Engineer: The target is the ABC transporter domain of human lysosomal cobalamin transporter ABCD4.

Target sequence: LERVSISAPSSDKPLIKDLSLKISEGQSLLITGNTGTGKTSLLRVLGGLWTSTRGSVQMLTDFGPHGVLFLPQKPFFTDGTLREQVIYPLKEVYPDSGSADDERILRFLELAGLSNLVARTEGLDQQVDWNWYDVLSPGEMQRLSFARLFYLQPKYAVLDEATSALTEEVESELYRIGQQLGMTFISVGHRQSLEKFHSLVLKLCGGGRWELMRI

Starting minibinder sequence: GLSEEEREALEDLIDALIFAMSLHRMLTQEILERYRERRRRGGGSEEELERRLEANRRYFIKQVIAIIREFIRQINR

Modelled complex:
Amino acid sequence: LERVSISAPSSDKPLIKDLSLKISEGQSLLITGNTGTGKTSLLRVLGGLWTSTRGSVQMLTDFGPHGVLFLPQKPFFTDGTLREQVIYPLKEVYPDSGSADDERILRFLELAGLSNLVARTEGLDQQVDWNWYDVLSPGEMQRLSFARLFYLQPKYAVLDEATSALTEEVESELYRIGQQLGMTFISVGHRQSLEKFHSLVLKLCGGGRWELMRI
Amino acid sequence: GLSEEEREALEDLIDALIFAMSLHRMLTQEILERYRERRRRGGGSEEELERRLEANRRYFIKQVIAIIREFIRQINR
């Protein structure tokens, strides 16, 4: 990013003014700041709207749309089996790829701490009649998002309070696993324990002001 | 103005669309990389590449439609 300014949808005044930032593989970024300072707006620009954002956005690295996955705080789930929640996009694109991958899928569900969910669904392929949003706790939703992340293994993961419903210990374990899988994180979160998984901290100070610090 | 519930539904819509777009981009890269690997081994057809890219586009559109339908359902509660 070079000299990026971001405004709220209903306001002409920028939430973030003239932000210049370079994110490289291995240089995970933690974004902090009070409510209303533009944290979510910045993640949305980074996660999905780089070619259509308001203001002047320039991509100065090979950090592009390829190899980036955005995890929102409230993940999207489909109807279907547990397998389909983990490999949902691969099954739809590669209909013959998921069925031979049971051990790998089960491993990532275990790493995300969802072994109990596997028992509740009675396996990967049991068709369930429930609405996944109604039966999963917020913490289970976020863990399932991480199982998807572990399965897909993007180079960059943009995490918008993606662990907010989890304990500090669980959060640290999920981040550690993602690091071991080679991911670079761009996170919004409030816990000090996140700092050990990031190289840079961007503090959004309000009024379009920001501070960048190396950890 | 929008109600608190309508604002929350709109925020969920935006985030779901960003997720779908990031996933579509990532799967496009995976399809291309698999094609390049097959081509290096003397295989790989352009027709199969095009089929897989079209399947990815169709599922992206299906996802977007489902996300919008869920938003409309939430607004109409």
């Amino acid at each position: 990013l070079e000299r990026v300014s971001i405004s709220a949808p209903s306001s002409d005044k920028p939430l973030i003014k003239d932000l210049s930032l370079k994110i490289s593989e291995g240089q995970s970024l933690l974004i902090t700041g009070n409510t209303g300072t533009g944290k979510t707006s910045l993640l949305r620009v980074l996660g999905g709207l780089w070619t259509s954002t308001r203001g002047s956005v320039q991509m100065l690295t090979d950090f592009g749309p390829h190899g980036v996955l955005f995890l929102p705080q409230k993940p999207f789930f489909t109807d279907g089996t547990l397998r389909e929640q983990v490999i949902y996009p691969l099954k739809e694109v590669y209909p013959d790829s998921g069925s031979a991958d049971d051990e790998r899928i089960l491993r990532f569900l275990e790493l995300a701490g969802l072994s109990n969910l596997v028992a509740r669904t009675e396996g990967l392929d049991q068709q369930v009649d429930w609405n996944w949003y109604d039966v999963l706790s917020p913490g289970e939703m976020q863990r399932l998002s991480f199982a998807r992340l572990f399965y897909l293994q993007p180079k960059y993961a943009v995490l918008d309070e993606a662990t907010s419903a989890l304990t500090e210990e669980v959060e640290s374990e999920l981040y550690r696993i993602g690091q071991q899988l080679g991911m670079t994180f761009i996170s919004v979160g409030h816990r000090q324990s996140l700092e050990k998984f990031h190289s840079l901290v961007l503090k959004l100070c309000g009024g379009g002001r920001w501070e960048l610090m190396r950890i | 103005g929008l109600s608190e519930e309508e604002r929350e539904a709109l925020e969920d819509l935006i985030d779901a669309l960003i997720f779908a777009m990031s996933l579509h981009r990532m799967l496009t890269q995976e399809i291309l990389e698999r094609y390049r690997e097959r081509r290096r081994r003397g295989g790989g057809s352009e027709e199969e590449l095009e089929r897989r890219l079209e399947a990815n586009r169709r599922y992206f559109i299906k996802q977007v439609i489902a996300i919008i339908r869920e938003f409309i359902r939430q607004i109409n509660r």

Analyst: All structures and outcomes here are computed predictions, with no experiment to confirm them.

Engineer: Binder Met26 rests against target Leu152 and Pro154. Does p.Met26Phe improve affinity?

Analyst: Yes, predicted affinity improves, making this the best design so far. Phe26 keeps both contacts and adds target His66. The broader ring probably fills this largely nonpolar patch better.

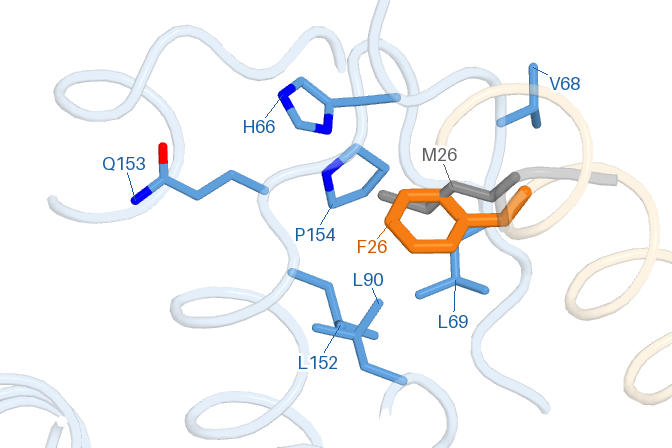
The p.Met26Phe edit, with the old side chain gray, the new one orange, and target residues including His66, Leu152 and Pro154 blue. Each close-up shows one of several predicted models, with close polar atoms joined by dashes; a bond that most other predictions lack is treated as absent in the text.

Engineer: Building on that, how does p.Arg34Tyr alter recognition? Binder Arg34 lies against target Tyr94.

Analyst: Predicted recognition worsens, so Arg34 stays. The tyrosine meets target Pro95 and hydrogen-bonds to Asp96, and the binder shifts. Leaving target Tyr94 may cost more than these contacts return.

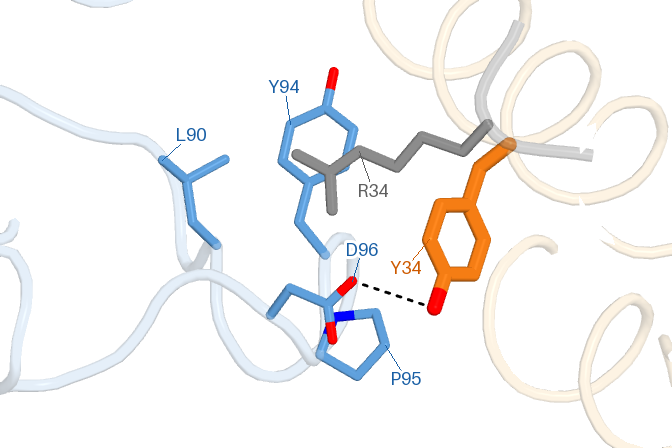
The p.Arg34Tyr edit with target Tyr94, Pro95 and Asp96.

Engineer: Does p.Phe19Tyr + p.Leu23Val + p.Ala55His strengthen binding? Binder Phe19 touches target Pro72, Phe76 and Tyr88; Leu23 touches target Tyr88 and Pro89; Ala55 grazes target Glu92 and Val93.

Analyst: No, predicted binding stays about the same, and none is kept. Tyr19 hydrogen-bonds to target Arg148, Val23 retains only target Pro89, and His55 remains peripheral. Gains and losses may cancel.

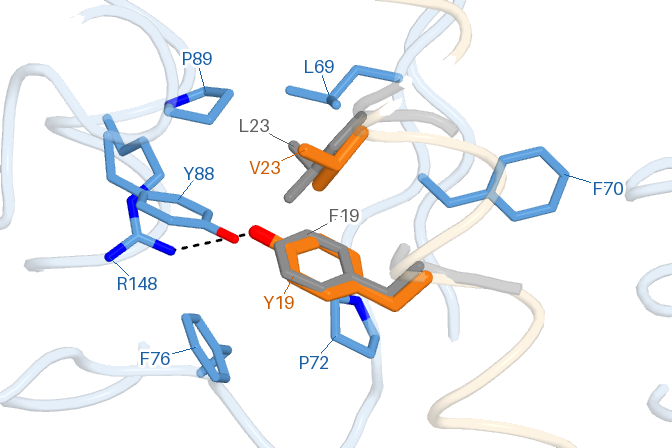
The p.Phe19Tyr + p.Leu23Val edits with target Phe76, Tyr88, Pro89 and Arg148.

Engineer: Should I prioritize p.Asp15Gly + p.Glu30Asp + p.Tyr59Ala? Binder Asp15 forms a salt bridge with target Arg44 but sits near Asp160. Glu30 skims target His66, Leu90 and Tyr94, while Tyr59 touches target Glu92 and hydrogen-bonds to Tyr88.

Analyst: Yes, predicted binding rises, and all three carry forward. Gly15 gives up the salt bridge but removes a likely repulsion between acids. Asp30 hydrogen-bonds to target Tyr94, and Ala59 nestles against target Tyr88 and Pro89, with a backbone hydrogen bond to the former. No single edit can take the credit.

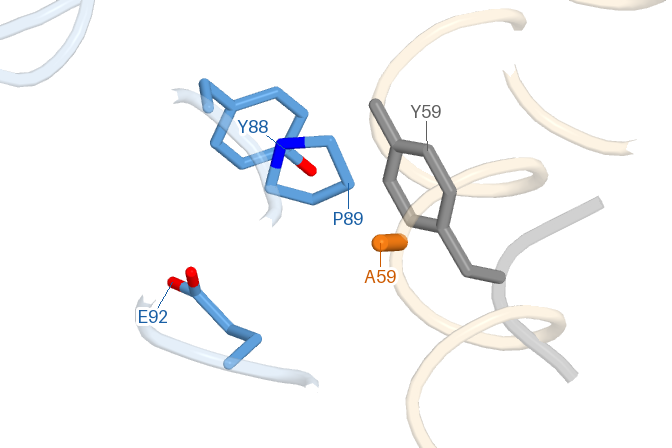
The p.Tyr59Ala edit with target Tyr88, Pro89 and Glu92.

Engineer: Does p.Leu23Phe + p.Ile31Val + p.Ala59Thr sacrifice binding strength? Binder Leu23 touches target Leu69 and Pro89, Ile31 touches target Val93 and Tyr94, and Ala59 sits as just described.

Analyst: Yes, predicted strength falls sharply, so the variant is dropped. Phe23 moves to target Ile87, Tyr88 and Leu152, Val31 loses target Tyr94, and Thr59 loses target Tyr88. Extra bulk at 23 or 59 may disturb the fit, though neither is isolated here.

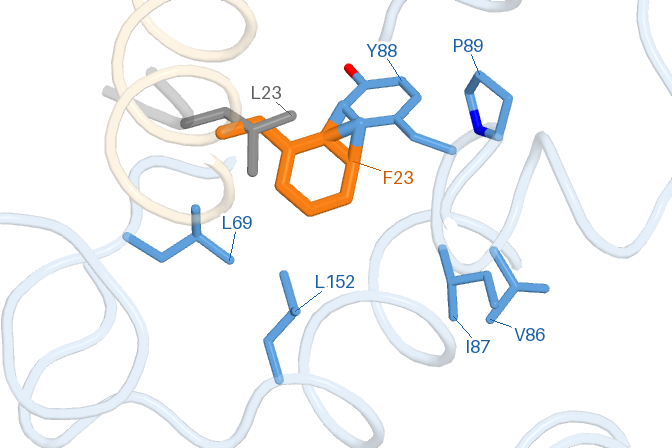
The p.Leu23Phe edit with target Leu69, Ile87, Tyr88 and Leu152.

Engineer: Can I order p.Gln29Ala without worrying about losing binding? Binder Gln29 only brushes target Gly64 and Pro65.

Analyst: Yes, binding is expected to hold steady, though the edit is not adopted. Ala29 sits against target Phe63 and Gly64, and the longer side chain seems dispensable.

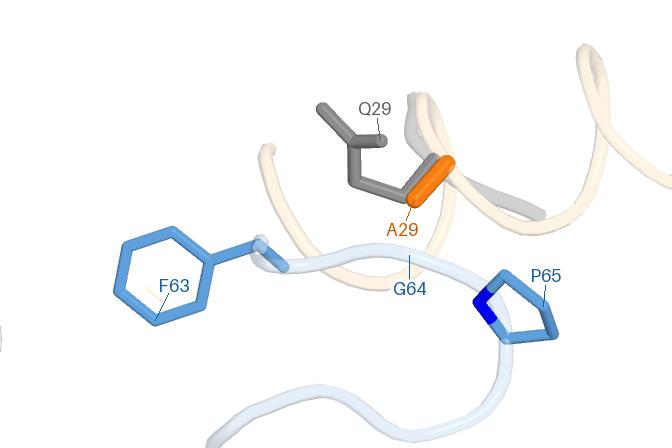
The p.Gln29Ala edit with target Phe63, Gly64 and Pro65.

Engineer: Binder Ala55 hardly reaches target Glu92 and Val93. Does p.Ala55Trp improve affinity?

Analyst: No, predicted affinity drops steeply, and Ala55 stays. Trp55 contacts target Val93 and Pro95, but binder Phe19 loses target Phe70 and Arg148, and binder Ile31 loses its backbone hydrogen bond to target Tyr94. Histidine was tolerated in a combined variant, so the larger indole may be enough to unseat the binder.

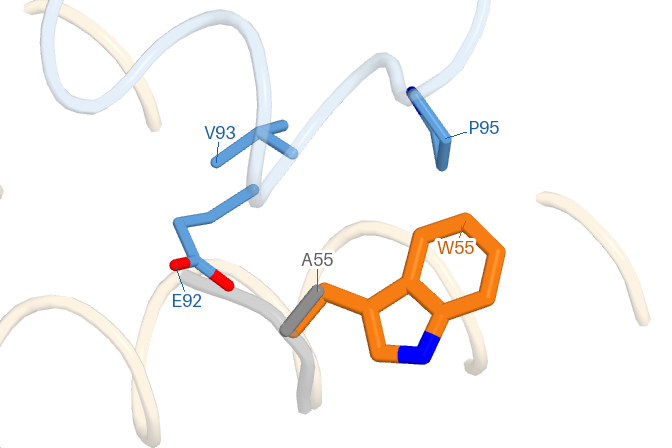
The p.Ala55Trp edit with target Glu92, Val93 and Pro95.

Engineer: How does p.Asn56Met alter recognition? Binder Asn56 has only glancing contact with target Pro89 and Val93.

Analyst: Modelled recognition is essentially unchanged, so Asn56 remains. Methionine settles against both residues, but losses elsewhere, including binder Met21 against target Leu49, may offset that.

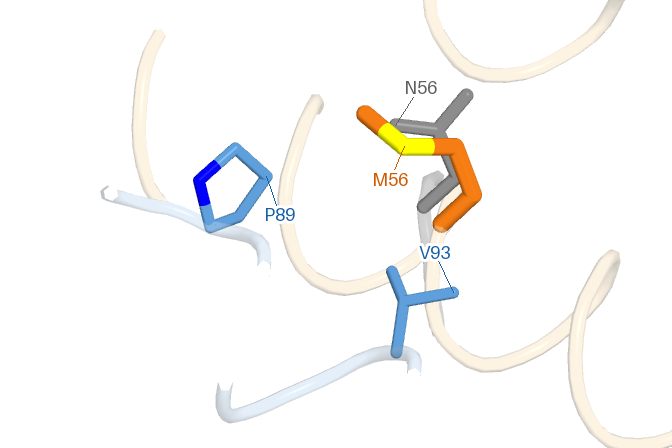
The p.Asn56Met edit with target Pro89 and Val93.

Engineer: Does p.Ala16Met + p.Phe26Ser + p.Arg34Phe strengthen binding? Binder Ala16 grazes target Pro72 and Phe76; Phe26 covers target His66, Gly67, Leu152 and Pro154; Arg34 touches target Tyr94.

Analyst: No, predicted binding gets much weaker, and none is kept. Met16 reaches target Lys74, Pro75, Phe76 and Tyr133, while Phe34 finds no stable partner. Ser26 hydrogen-bonds to the target backbone at Gly64 and Val68 but leaves the nonpolar patch. Losing that ring plausibly contributes, although the edits are not separated.

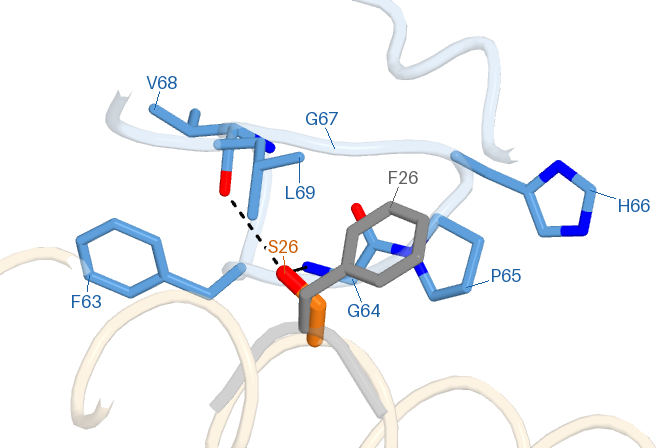
The p.Phe26Ser edit with target Gly64, His66 and Val68.

Engineer: Should I prioritize p.Asp30Trp + p.Gln63Leu + p.Ile67Asp? Binder Asp30 hydrogen-bonds to target Tyr94, Gln63 touches target Phe76 and Tyr88, and Ile67 touches target Phe76.

Analyst: No, set it aside; predicted binding falls heavily. The binder docks differently, with Trp30 on target Pro65, Pro89 and Val93, Leu63 on target Lys74, Phe76 and Tyr133, and Asp67 paired with target Lys74. Bulk at 30 or a charge beside target Phe76 may disfavor the earlier arrangement.

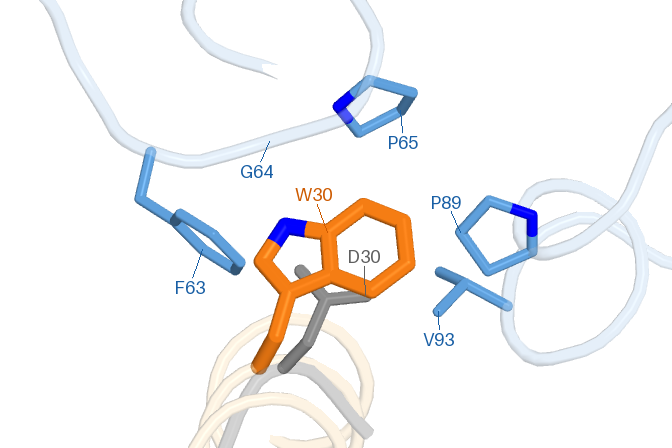
The p.Asp30Trp edit with target Pro65, Pro89 and Val93, the old binder overlaid on the new pose.

Engineer: Does p.Asp30Glu + p.Ala59Val + p.Gln63Met sacrifice strength? Binder Asp30 bonds to target Tyr94, Ala59 meets target Tyr88 and Pro89, and Gln63 meets target Phe76 and Tyr88.

Analyst: No, predicted strength is preserved, and the best design so far stands. Glu30 loses the hydrogen bond, Val59 trades target Tyr88 for Glu92, and Met63 keeps both aromatic partners. A neutral total could hide opposing effects.

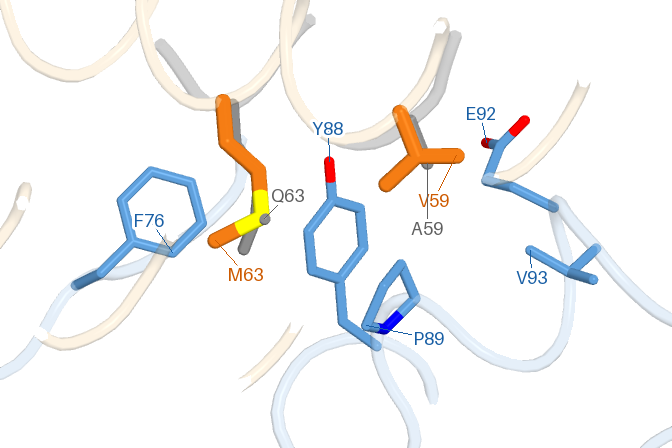
The p.Ala59Val + p.Gln63Met edits with target Phe76, Tyr88, Pro89 and Glu92.

Engineer: Binder Glu70 leans on target Tyr133. Can I order p.Glu70Arg without losing binding?

Analyst: Yes, predicted binding holds steady, though Glu70 is retained. Arginine hydrogen-bonds to target Tyr133 and the Pro75 backbone, but binder Arg25 and Ile31 each lose a hydrogen bond, perhaps evening the balance.

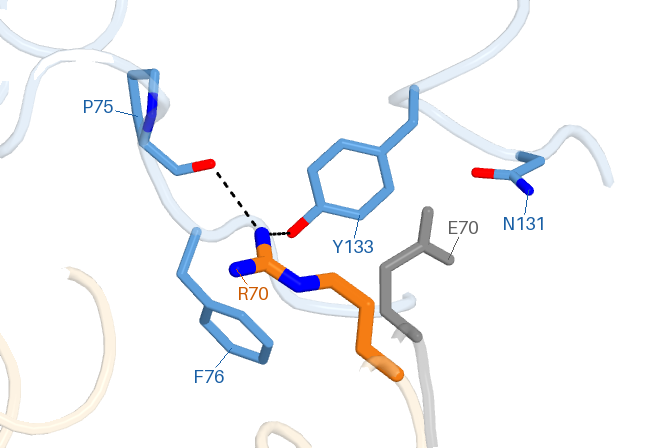
The p.Glu70Arg edit with target Pro75, Phe76 and Tyr133.

Engineer: Does p.Arg25Leu + p.Ala59Val improve affinity? Binder Arg25 hydrogen-bonds to the target backbone at Gly47 and Gly48, and Ala59 rests on target Tyr88 and Pro89.

Analyst: No, predicted affinity drops, so neither carries forward. Leu25 merely grazes target Leu49, and its side chain cannot donate hydrogen bonds. Val59 again loses target Tyr88. Either change could be responsible.

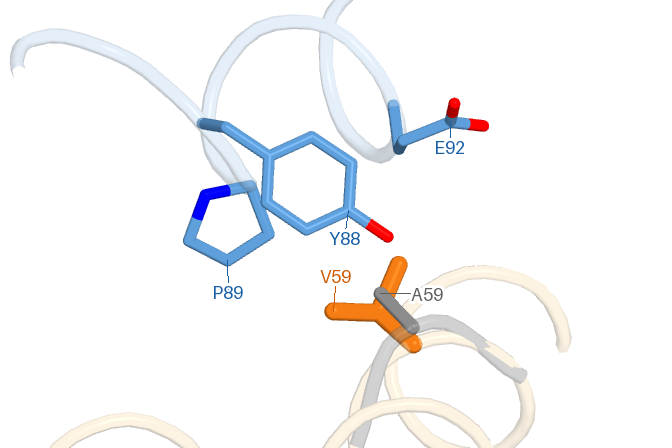
The p.Ala59Val edit with target Tyr88, Pro89 and Glu92.

Engineer: How does p.Ala59Phe alone alter recognition, given that alanine's seat on target Tyr88 and Pro89?

Analyst: Predicted recognition worsens greatly, and Ala59 stays. Phe59 touches both and adds target Glu92, but the backbone hydrogen bond goes, as does the salt bridge from binder Asp12 to target Lys74. The ring probably prevents a close approach, consistent with the earlier gain in the variant that removed Tyr59.

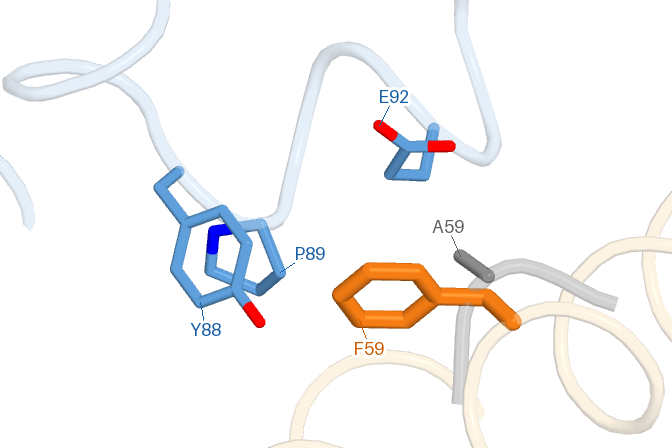
The p.Ala59Phe edit with target Tyr88, Pro89 and Glu92.

Engineer: Does p.Arg25Ser strengthen binding? It replaces the binder arginine that bonds to target Gly47 and Gly48.

Analyst: No, predicted binding gets weaker, so Arg25 stays. Serine makes no lasting target contact. This single edit suggests that the position needs a hydrogen-bond donor long enough to reach the target backbone.

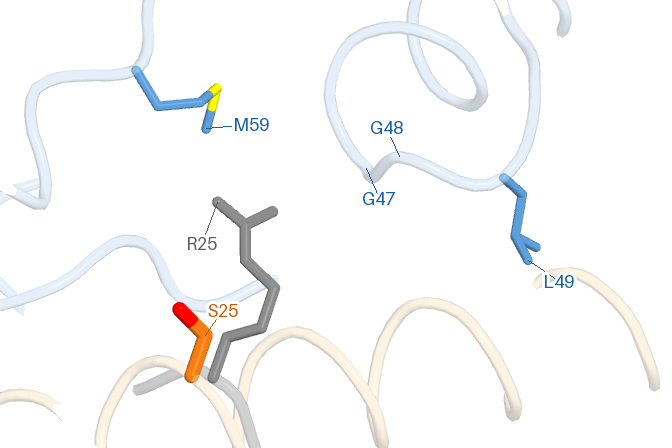
The p.Arg25Ser edit with target Gly47, Gly48 and Leu49.

Engineer: Should I prioritize p.Ile18Phe? Binder Ile18 contacts target Arg44, Leu49 and Phe70.

Analyst: There is no particular reason to; predicted binding is about the same, and the edit is left out. Phe18 keeps target Arg44 and Phe70 and exchanges Leu49 for Gly48. The site seems to accept different nonpolar shapes.

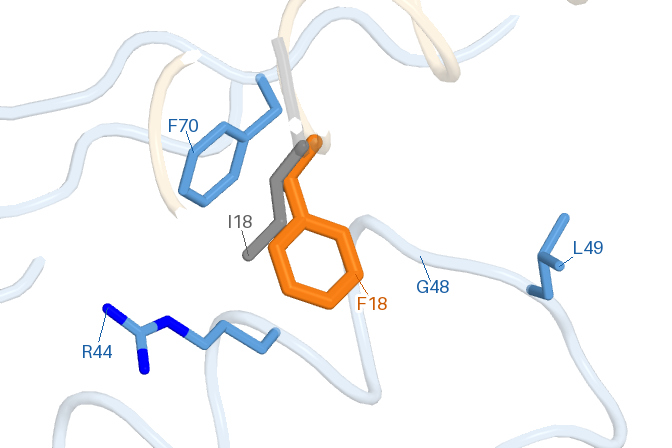
The p.Ile18Phe edit with target Arg44, Gly48, Leu49 and Phe70.

Engineer: Does p.Gln63Met alone sacrifice strength? Binder Gln63 lies against target Phe76 and Tyr88.

Analyst: No, predicted strength improves, giving a new best design so far. Met63 has the same partners, but its flexible, nonpolar chain probably suits the two rings better than an amide. This suggests that its companions in the earlier neutral variant masked a benefit.

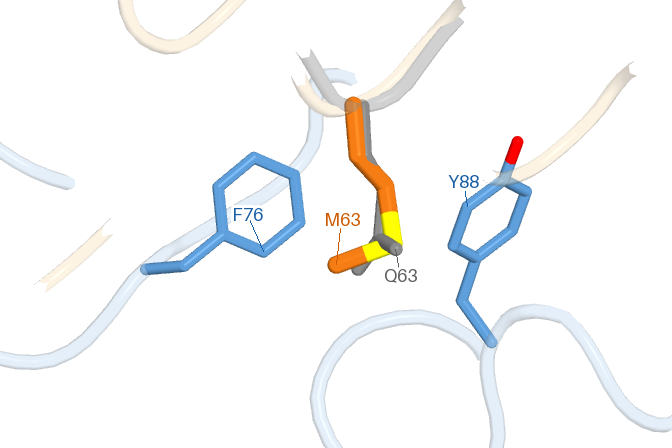
The p.Gln63Met edit with target Phe76 and Tyr88.

Engineer: Can I order p.Gln29Ala + p.Asn56Leu without losing binding? Binder Gln29 now touches target Phe63 and Gly64, and Asn56 skims target Val93.

Analyst: Yes, binding is expected to hold steady, but neither edit is adopted. Ala29 keeps its partners and Leu56 sits more firmly on target Val93. Both positions again appear tolerant.

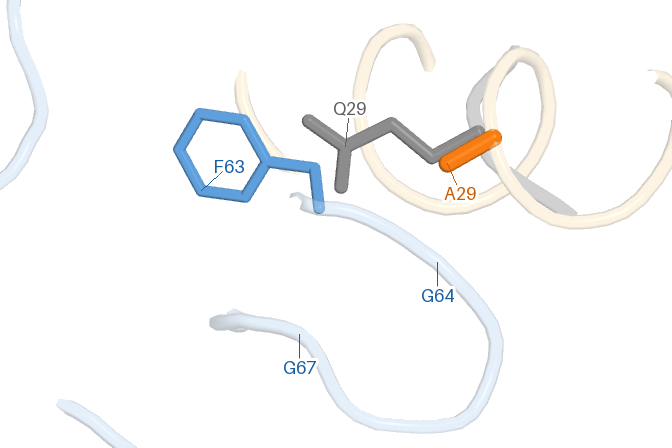
The p.Gln29Ala edit with target Phe63, Gly64 and Gly67.

Engineer: Does p.Ala16Gln + p.Ile18Met improve affinity? Binder Ala16 scarcely reaches target Pro72, and Ile18 contacts target Arg44, Leu49 and Phe70.

Analyst: Yes, predicted affinity improves slightly, and both are kept. Gln16 hydrogen-bonds to target Tyr133 and the Pro75 backbone, while Met18 retains isoleucine's partners. Binder Asp12 loses its salt bridge with target Lys74, which may limit the gain. Neither edit is isolated.

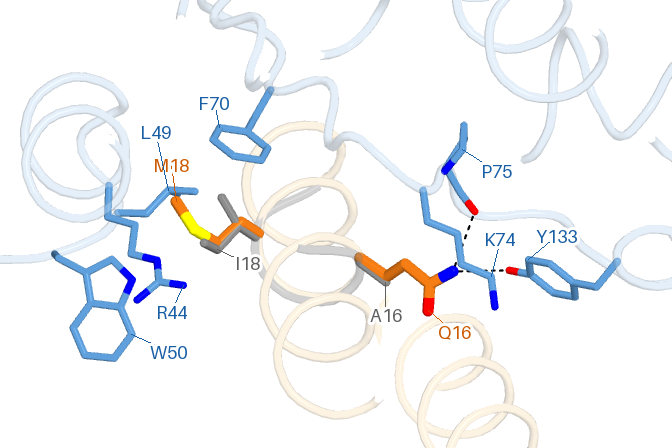
The p.Ala16Gln + p.Ile18Met edits with target Arg44, Leu49, Phe70, Pro75 and Tyr133.

Engineer: Which design is best overall?

Analyst: That last variant, which is predicted to bind far better than the start. It carries p.Asp15Gly + p.Ala16Gln + p.Ile18Met + p.Met26Phe + p.Glu30Asp + p.Tyr59Ala + p.Gln63Met.

Final sequence: GLSEEEREALEDLIGQLMFAMSLHRFLTQDILERYRERRRRGGGSEEELERRLEANRRAFIKMVIAIIREFIRQINR

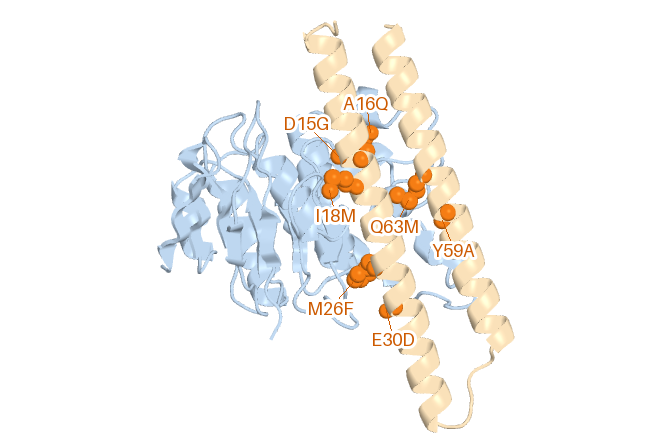
The final complex, with the target pale blue, the binder pale orange, and side chains that differ from the start as orange spheres.

Engineer: What does this target want from a binder?

Analyst: The predictions favor a close nonpolar fit across both binder helices. The clearest gains are Phe26 against target His66, Leu152 and Pro154, and Met63 against target Phe76 and Tyr88. Binder Phe19, Leu23, Ile31, Ile67 and a nonpolar residue at 18 extend that surface.

Around it, they favor Arg25 reaching the target backbone and Arg34 lying on target Tyr94. Hydrogen bonds from binder Gln16 and Asp30, and removal of the acid at 15, have support only from combined edits. Binder positions 29, 56 and 70 tolerate the changes tried.

They favor keeping binder position 59 small, and disfavor phenylalanine there, tryptophan at 55, aromatics at 34 and loss of Arg25. Added bulk can gain local contacts yet lower predicted binding, apparently by disturbing the rest of the interface.